Designing a nanobody against a DUF2294 domain-containing protein

The target is a DUF2294 domain-containing protein from the Terrabacteria group of bacteria, and the sequence used may be just one domain of it.

Target sequence: MSKISIATEQLEKILSPKIKSIYKKQLEHQLSNISYRLFERTLVVILEGTVTPPEQLLKQSNCQQLAEQVRRAIDRIIQPQIKTTIEEAMNVKVIDFLSDTTIDTNRTAAIAIFEFHPKTDSDEK

The binder is a 120-residue nanobody. Both chains are numbered sequentially, with no antibody numbering scheme.

Starting design: QVQLQESGGGLVQAGGSLRLSCAASGSDVSKLVLGWYRQAPGKEREFVAGINKNGLLLYADSVKGRFTISRDNDTVYLQMNSLKPEDTAVYYCAAAKDIIDLADGEPDYWGQGTQVTVSS

In silico complex, binder last:
């Protein structure tokens, strides 16, 4: 008998509207797509279209270092909100949240690692 | 301590419907993820469906489209439609700290089970 995993479509239904709302509310920016892969207690989230027009302008104008500084600041502000959204929507605790953005390909990758709950041998009463 | 009490099992003809209920009681029940497992004769217990407090739904492939899980506070329901003889099993309410524990690991709490028998 194979193990059951949470279907990608369920993750999309409960997470994508909330994550898109963060970008719309905070940056007035629309994401292209959000993809999810869950294996064991690790969720991988790929966000397409996270780089904003001002960042693209900076990159195209030989201001690469400044574009990267802006991106790091944006990510520092936005990523905790994504982490909290995942925790609340999935009813999980995230013990590690790792992310980075590739400006050239307009893509953010995030990895959330969920807290493991060891099972106890306590009686069912 | 958490207690889970199932009801609604019984005998039904193939193609029929049944609705199972599970009332959860105890400390911090509102924080638990609730769901259903089943155990057919001669088989191991298997996950059927789960729901967290925010509406995240999970179904085993064998029941998708036929079973619907829903939750009203501390009571979880399993609507079983288009029942087949292979759905015959003892159905157990289950509770866990998170949806992953419910689906992939053993749940923290179990009910005593309710028999569902689907005749051909």
């Amino acid at each position: 008998m194979s193990k059951i995993s949470i279907a990608t479509e369920q993750l999309e239904k409960i997470l994508s509207p909330k994550i898109k709302s963060i970008y719309k509310k905070q940056l007035e920016h629309q994401l292209s797509n959000i993809s999810y892969r869950l294996f064991e207690r690790t969720l991988v989230v790929i966000l397409e279209g996270t780089v904003t027009p001002p960042e693209q302008l900076l990159k195209q104008s030989n201001c690469q270092q400044l574009a990267e500084q802006v991106r790091r600041a944006i990510d520092r502000i936005i990523q905790p909100q994504i982490k909290t959204t995942i925790e609340e929507a999935m009813n999980v605790k995230v013990i590690d949240f790792l992310s980075d953005t590739t400006i050239d390909t307009n893509r953010t990758a995030a990895i959330a690692i969920f807290e493991f709950h060891p099972k106890t041998d306590s009686d069912e009463k | 301590q958490v207690q889970l009490q199932e009801s609604g099992g019984g005998l039904v003809q193939a193609g029929g419907s049944l609705r199972l209920s599970c009332a959860a009681s105890g400390s911090d029940v509102s924080k638990l993820v609730l769901g259903w497992y089943r155990q057919a004769p001669g088989k191991e217990r298997e996950f059927v469906a789960g729901i967290n407090k925010n509406g995240l739904l999970l179904y085993a492939d064998s029941v998708k489209g036929r079973f619907t899980i829903s939750r009203d506070n501390d009571t979880v329901y399993l609507q079983m439609n288009s029942l087949k003889p292979e759905d015959t099993a003892v159905y157990y309410c289950a509770a866990a700290k998170d949806i992953i524990d419910l689906a992939d690991g053993e749940p923290d709490y179990w009910g005593q089970g309710t028999q569902v028998t689907v005749s051909s």

The site on the target includes the N-terminal loop around Ile4 and Ile6, helical residues Gln10, Ile14 and Glu88 to Met90, loop residues Arg41, Asn91 and Val92, and the stretch from Phe114 to Lys119. Every structure and every effect on binding described here comes from computation, not experiment. Each mutant is compared with the working design, the best one so far.

1. Q: What's the likely effect of N54F? A: Likely a gain in binding. In the binder's CDR2, Asn54 hydrogen-bonds to the backbone of target Glu88, whereas Phe54 rests against Ala89. The pose shifts: binder Ile99 picks up target Met90, Asn91 and Val92, while binder Asn52, Leu56 and Lys97 lose packing against Asn91, Gln10 and His117, respectively. The ring probably suits this nonpolar patch, though the shift may also contribute. N54F enters the working design.

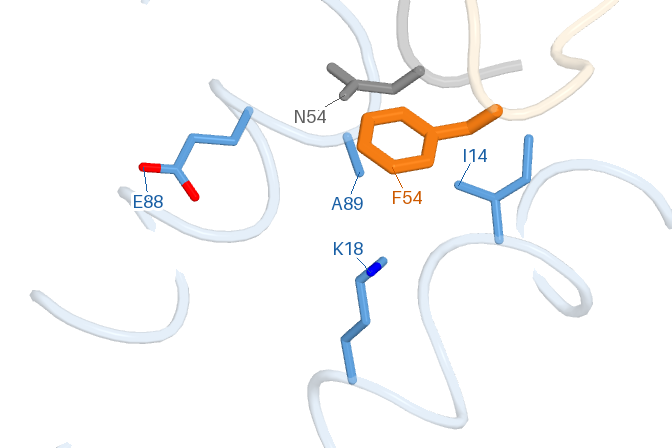
N54F, with the old side chain in gray, the new one in orange, and target Ile14, Lys18, Glu88 and Ala89 in blue. Throughout, dashed lines are the polar contacts of just the one model drawn; some don't hold up in repeat predictions, and the text doesn't count them.

2. Q: If the working design acquires F54K, which direction would binding move? A: Downward, most likely. Lysine still lies against target Ala89, and binder Asp101 gains contact with target His117. However, a flexible, charged chain probably covers the patch less well than a ring, and it may be repelled by the target's nearby Lys18. Phe54 stays.

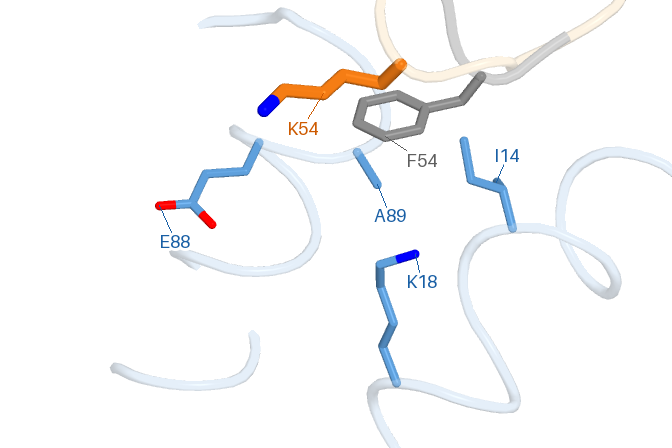
F54K beside target Ile14, Lys18, Glu88 and Ala89.

3. Q: How would you characterise the effect of D108N on binding? A: Neutral: predicted binding is about the same. Asp108, in the binder's CDR3, forms a salt bridge with target Lys119, while the uncharged asparagine makes no lasting contact. The bridge seems to add little, as is common for charge pairs exposed to water. Asp108 is kept.

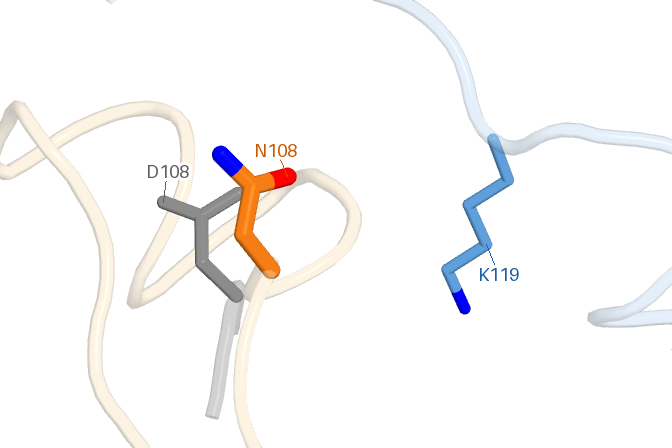
D108N with target Lys119.

4. Q: What's the likely effect of D108T? A: Likely no real change. Threonine also gives up the salt bridge to target Lys119 and finds no steady partner. Removing the charge in a different way gives the same answer, which suggests the interface does not depend on it. The substitution is not adopted.

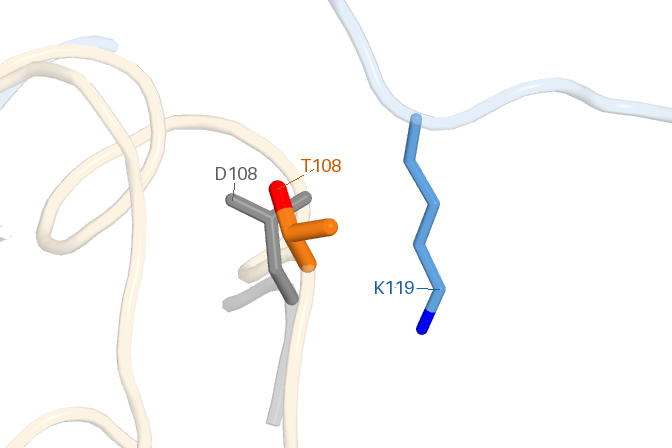
D108T with target Lys119.

5. Q: Suppose the working design takes on K97N: where would binding go? A: Probably nowhere. Lys97, in CDR3, only grazes target Asn91, and asparagine does the same. With so little contact, the side chain's length and charge appear to matter little. Lys97 remains.

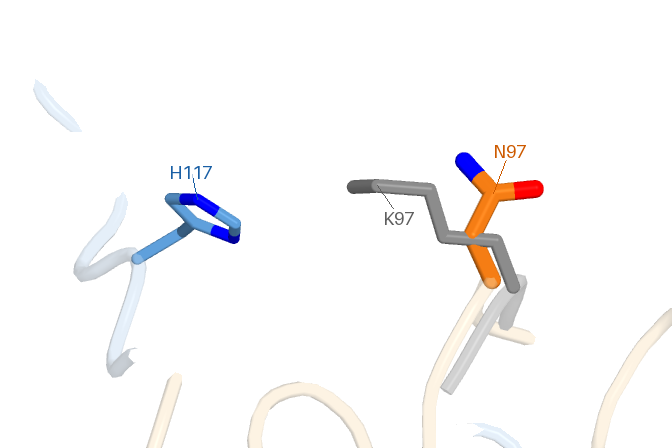
K97N near target His117.

6. Q: How would you describe the effect of L57F? A: Favourable: binding is predicted to improve. Leucine and phenylalanine at this CDR2 position both lie against target Gln10 and hydrogen-bond to it through their backbone. Elsewhere, binder Leu56 regains Gln10, Asp101 hydrogen-bonds to target His117 and Asp104 meets target Ser2, while Ile99 loses target Met90. The broader ring may cover Gln10 better, or the gain may lie in these adjustments. L57F is carried forward alongside N54F.

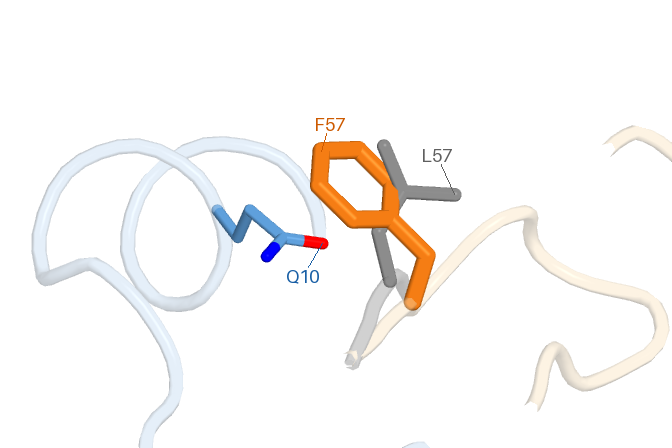
L57F beside target Gln10.

7. Q: What is I99Q likely to do? A: Likely weaken binding. Position 99, in CDR3, keeps its backbone-to-backbone hydrogen bond with target Asn91, but the neighbouring Ile100 loses contact with target Phe116. A polar amide may be a poor match for surroundings that include the target's Ile4, Ile6 and Val92. Ile99 is retained.

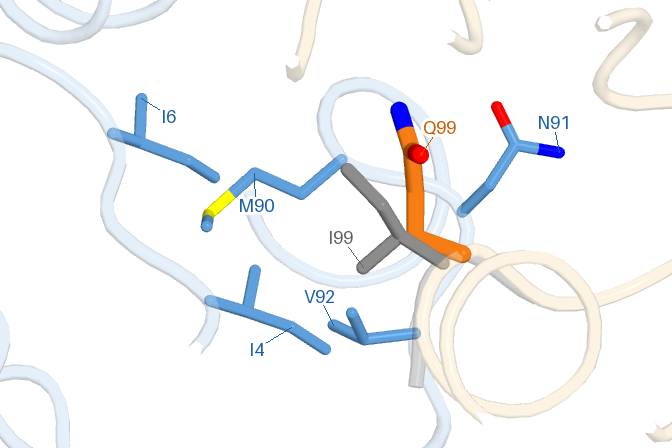
I99Q among target Ile4, Ile6, Met90, Asn91 and Val92.

8. Q: If the working design acquires L56Y, which way would binding move? A: Sharply downward, most likely. Leu56, in CDR2, nestles among target Ile6, Gln10, Ile14 and Met90. With tyrosine, the nanobody cannot be placed reliably on the target, so there are no new contacts to interpret. A plausible reason is that the long, hydroxyl-tipped ring does not fit this largely hydrophobic pocket. Leu56 stays.

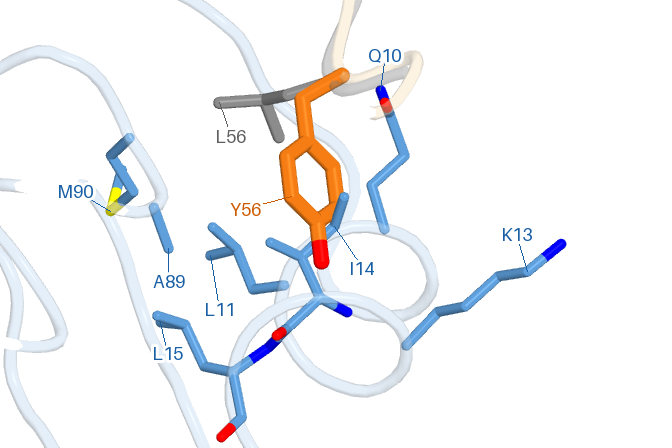
L56Y laid onto the earlier design's pose, with target residues including Gln10, Ile14, Ala89 and Met90.

9. Q: How would you characterise the effect of D104T? A: Neutral: modelled binding is essentially unaltered. Asp104, in CDR3, touches target Ser2 and hydrogen-bonds to it and to the backbone of Lys3. Threonine keeps only the touch on Ser2. Bonds to a chain end that is probably mobile may be worth little. Asp104 is kept.

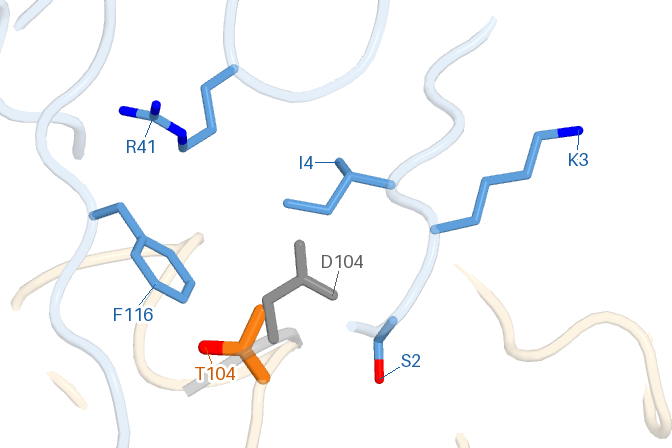
D104T near target Ser2, Lys3, Ile4, Arg41 and Phe116.

10. Q: What's the likely effect of N52L? A: Likely a large loss in binding. Asn52, in CDR2, hydrogen-bonds to target Asn91 and to the backbone of Ala89. The leucine mutant yields no trustworthy model of the complex. Leucine is similar in size but its side chain cannot hydrogen-bond, so it probably leaves these polar groups without a partner. Asn52 remains.

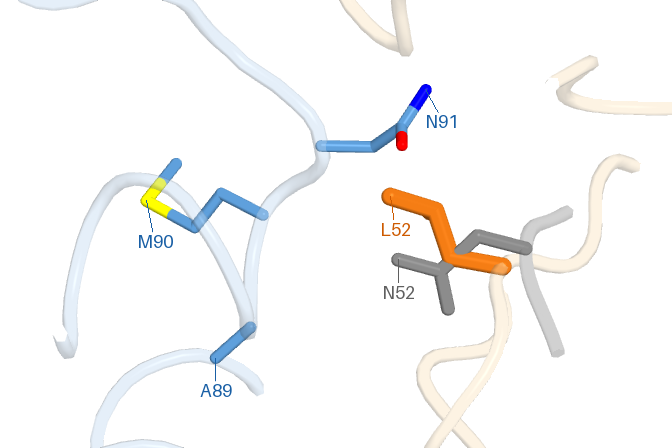
N52L beside target Ala89, Met90 and Asn91.

11. Q: Were the working design to gain D104V, where would binding go? A: Probably nowhere; it stays about level. Valine loses the aspartate's hydrogen bonds to target Ser2 and Lys3, and instead leans against Ser2 and Phe116. The new nonpolar contact may offset the loss, although the threonine result suggests there is little to offset. The working design is unchanged.

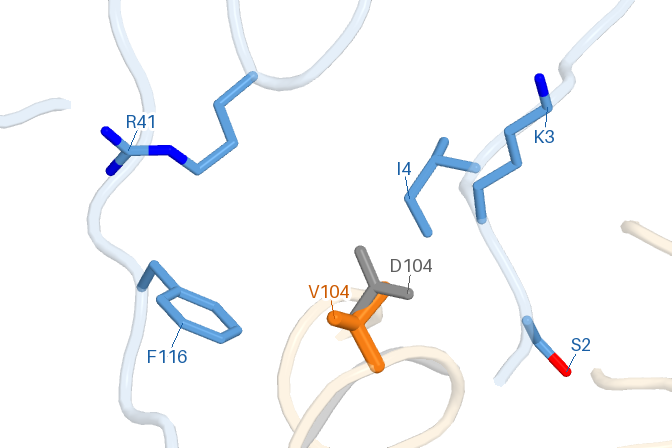
D104V near target Ser2, Lys3, Ile4, Arg41 and Phe116.

12. Q: How would you describe the effect of L56A? A: Strongly unfavourable: predicted binding falls a long way, and the binder's placement becomes uncertain. Alanine's methyl group is presumably too short to fill the space leucine occupies among target Ile6, Gln10, Ile14 and Met90. Taken with tyrosine, this suggests the pocket needs a close match in size. Leu56 is retained.

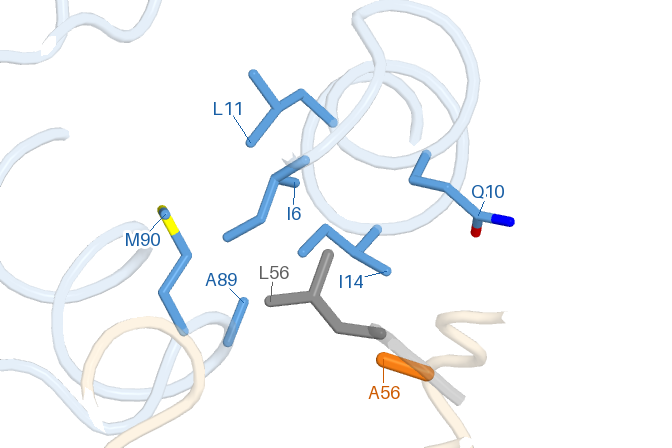
L56A among target Ile6, Gln10, Leu11, Ile14, Ala89 and Met90.

13. Q: What is L56D likely to do? A: Likely cause a large loss in binding. Again no dependable binding arrangement emerges. Aspartate branches much as leucine does, but it would bring a charge against target Ile6, Ile14 and Met90, where shedding water is costly. The pocket appears to need nonpolar character as well as fit, and Leu56 stays.

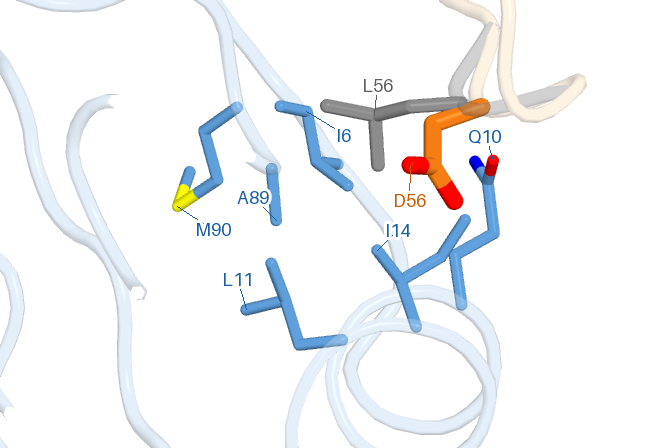
L56D laid onto the earlier design's pose, with target residues including Ile6, Gln10, Ile14 and Met90.

14. Q: If the working design acquires D101E, which direction would binding move? A: Probably neither up nor down. Asp101, in CDR3, sits against target His117 and hydrogen-bonds to it, whereas the longer glutamate only brushes it. The charge is preserved, and the exact geometry of this contact seems unimportant. Asp101 is kept.

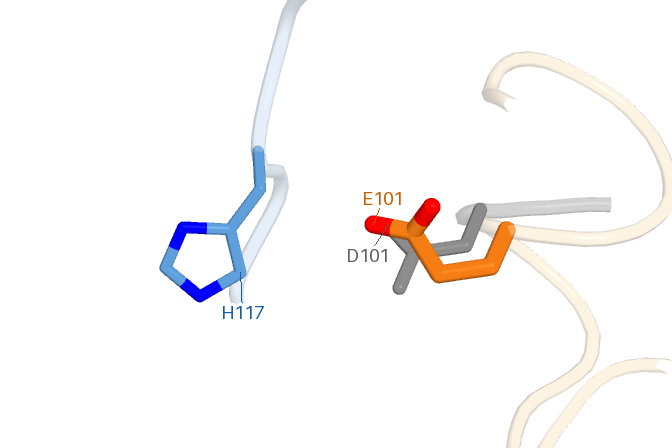
D101E with target His117.

15. Q: How would you characterise the effect of E106G? A: Neutral: computed binding hardly moves. Glu106, in CDR3, hydrogen-bonds to the side chain and backbone of target Thr120. Glycine has only a faint contact with Lys119, and binder Leu56 also loses touch with target Ile14. Since the whole side chain can go, the glutamate's bonds appear to bring little net benefit. Glycine is not adopted.

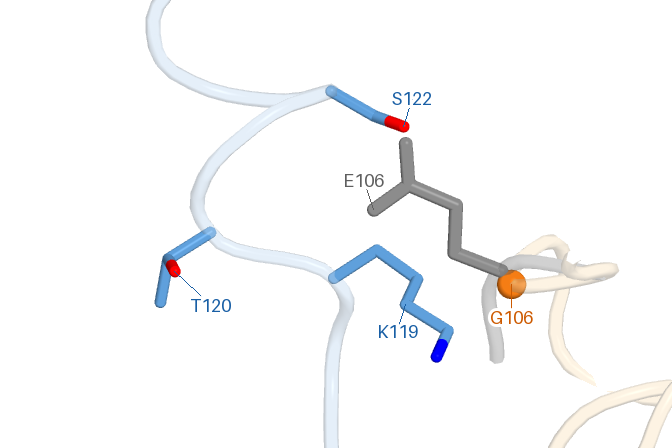
E106G near target Lys119, Thr120 and Ser122.

16. Q: What's the likely effect of V33Y? A: Likely a loss in binding. Val33, in CDR1, rests against target Asn91. Tyrosine keeps that contact, reaches Met90 and hydrogen-bonds to its backbone, while binder Ile99 gains target Ile4. However, binder Lys97 loses its backbone hydrogen bond to Asn91, and Ile100 loses target Phe114. The bulky ring may win its own contacts by displacing CDR3. Val33 remains.

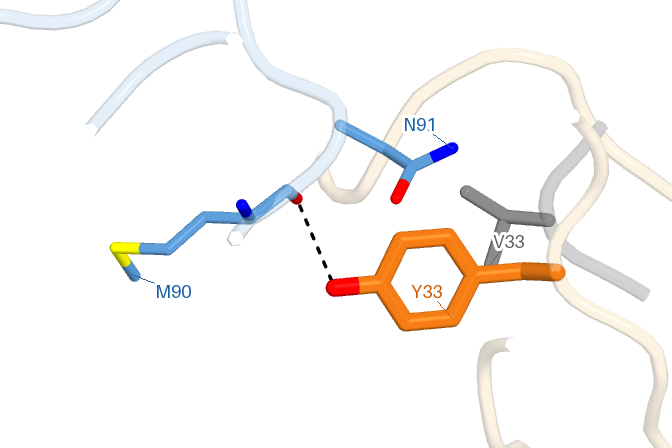
V33Y beside target Met90 and Asn91.

17. Q: Suppose the working design takes on D104N: where would binding go? A: Probably nowhere. Asparagine touches target Met1 and Ser2 without the aspartate's hydrogen bonds to Ser2 and Lys3. Like threonine and valine, it suggests that this position needs neither the charge nor those bonds. Asp104 stays.

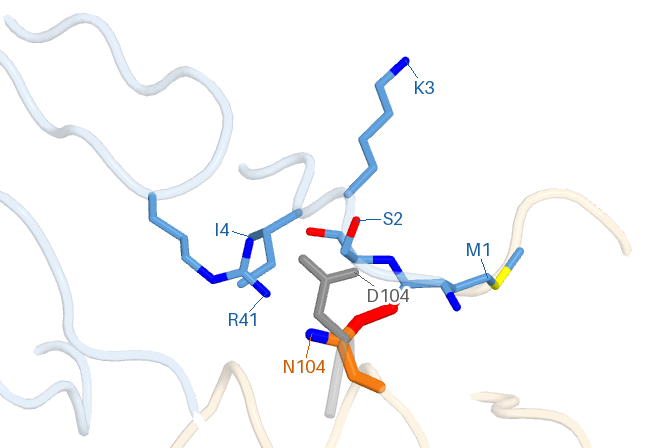
D104N near target Met1, Ser2, Lys3, Ile4 and Arg41.

18. Q: How would you describe the effect of E106H? A: Favourable: binding is predicted to improve. Histidine gives up the glutamate's hydrogen bonds to target Thr120 and lies against Lys119. Glycine also removes the charge but brings no gain, so the benefit probably comes from the ring's contact with the lysine. E106H joins the working design.

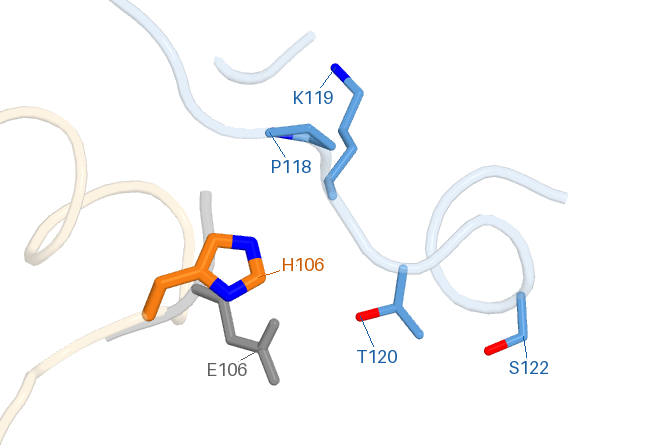
E106H near target Pro118, Lys119, Thr120 and Ser122.

The best design overall carries N54F, L57F and E106H. It is predicted to bind far better than the starting design, and its modelled interface is moderately confident.

Final design: QVQLQESGGGLVQAGGSLRLSCAASGSDVSKLVLGWYRQAPGKEREFVAGINKFGLFLYADSVKGRFTISRDNDTVYLQMNSLKPEDTAVYYCAAAKDIIDLADGHPDYWGQGTQVTVSS

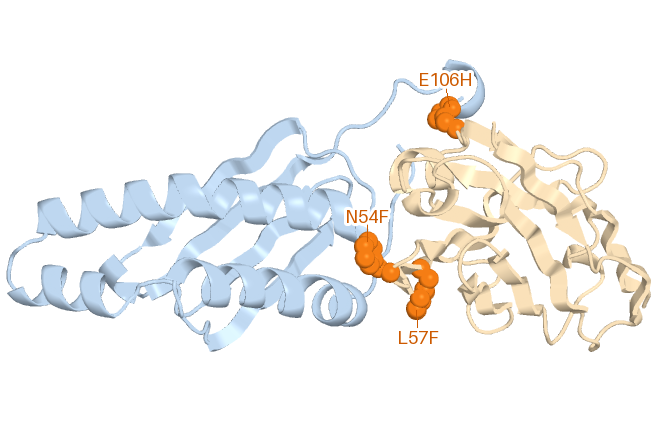
The whole final complex, with the target in pale blue, the binder in pale orange and the side chains that differ from the start as orange spheres.

What does this target want from a binder? The predictions favour a close-fitting CDR2 above all. Binder position 56 calls for a medium-sized hydrophobic side chain, leucine among those tried, in the pocket formed by target Ile6, Gln10, Ile14 and Met90. Position 52 favours asparagine, which hydrogen-bonds to target Ala89 and Asn91. Around these, aromatic rings do well: Phe54 against target Ile14 and Ala89, Phe57 against Gln10 and, in CDR3, His106 against Lys119.

The models also favour a compact Val33 and a nonpolar Ile99 beside target Asn91, which hydrogen-bonds to the backbone of binder Lys31, Lys97 and Ile99. Binder Ile100 contacts target Ile4, Arg41 and Phe114, though it is never varied. Positions 97, 101, 104 and 108 tolerate the substitutions tried, despite the polar bonds some of them make.

The predictions argue most strongly against a bulky, tiny or charged residue at binder position 56, and against losing the hydrogen-bonding side chain at 52. They also disfavour lysine at 54, glutamine at 99 and tyrosine at 33.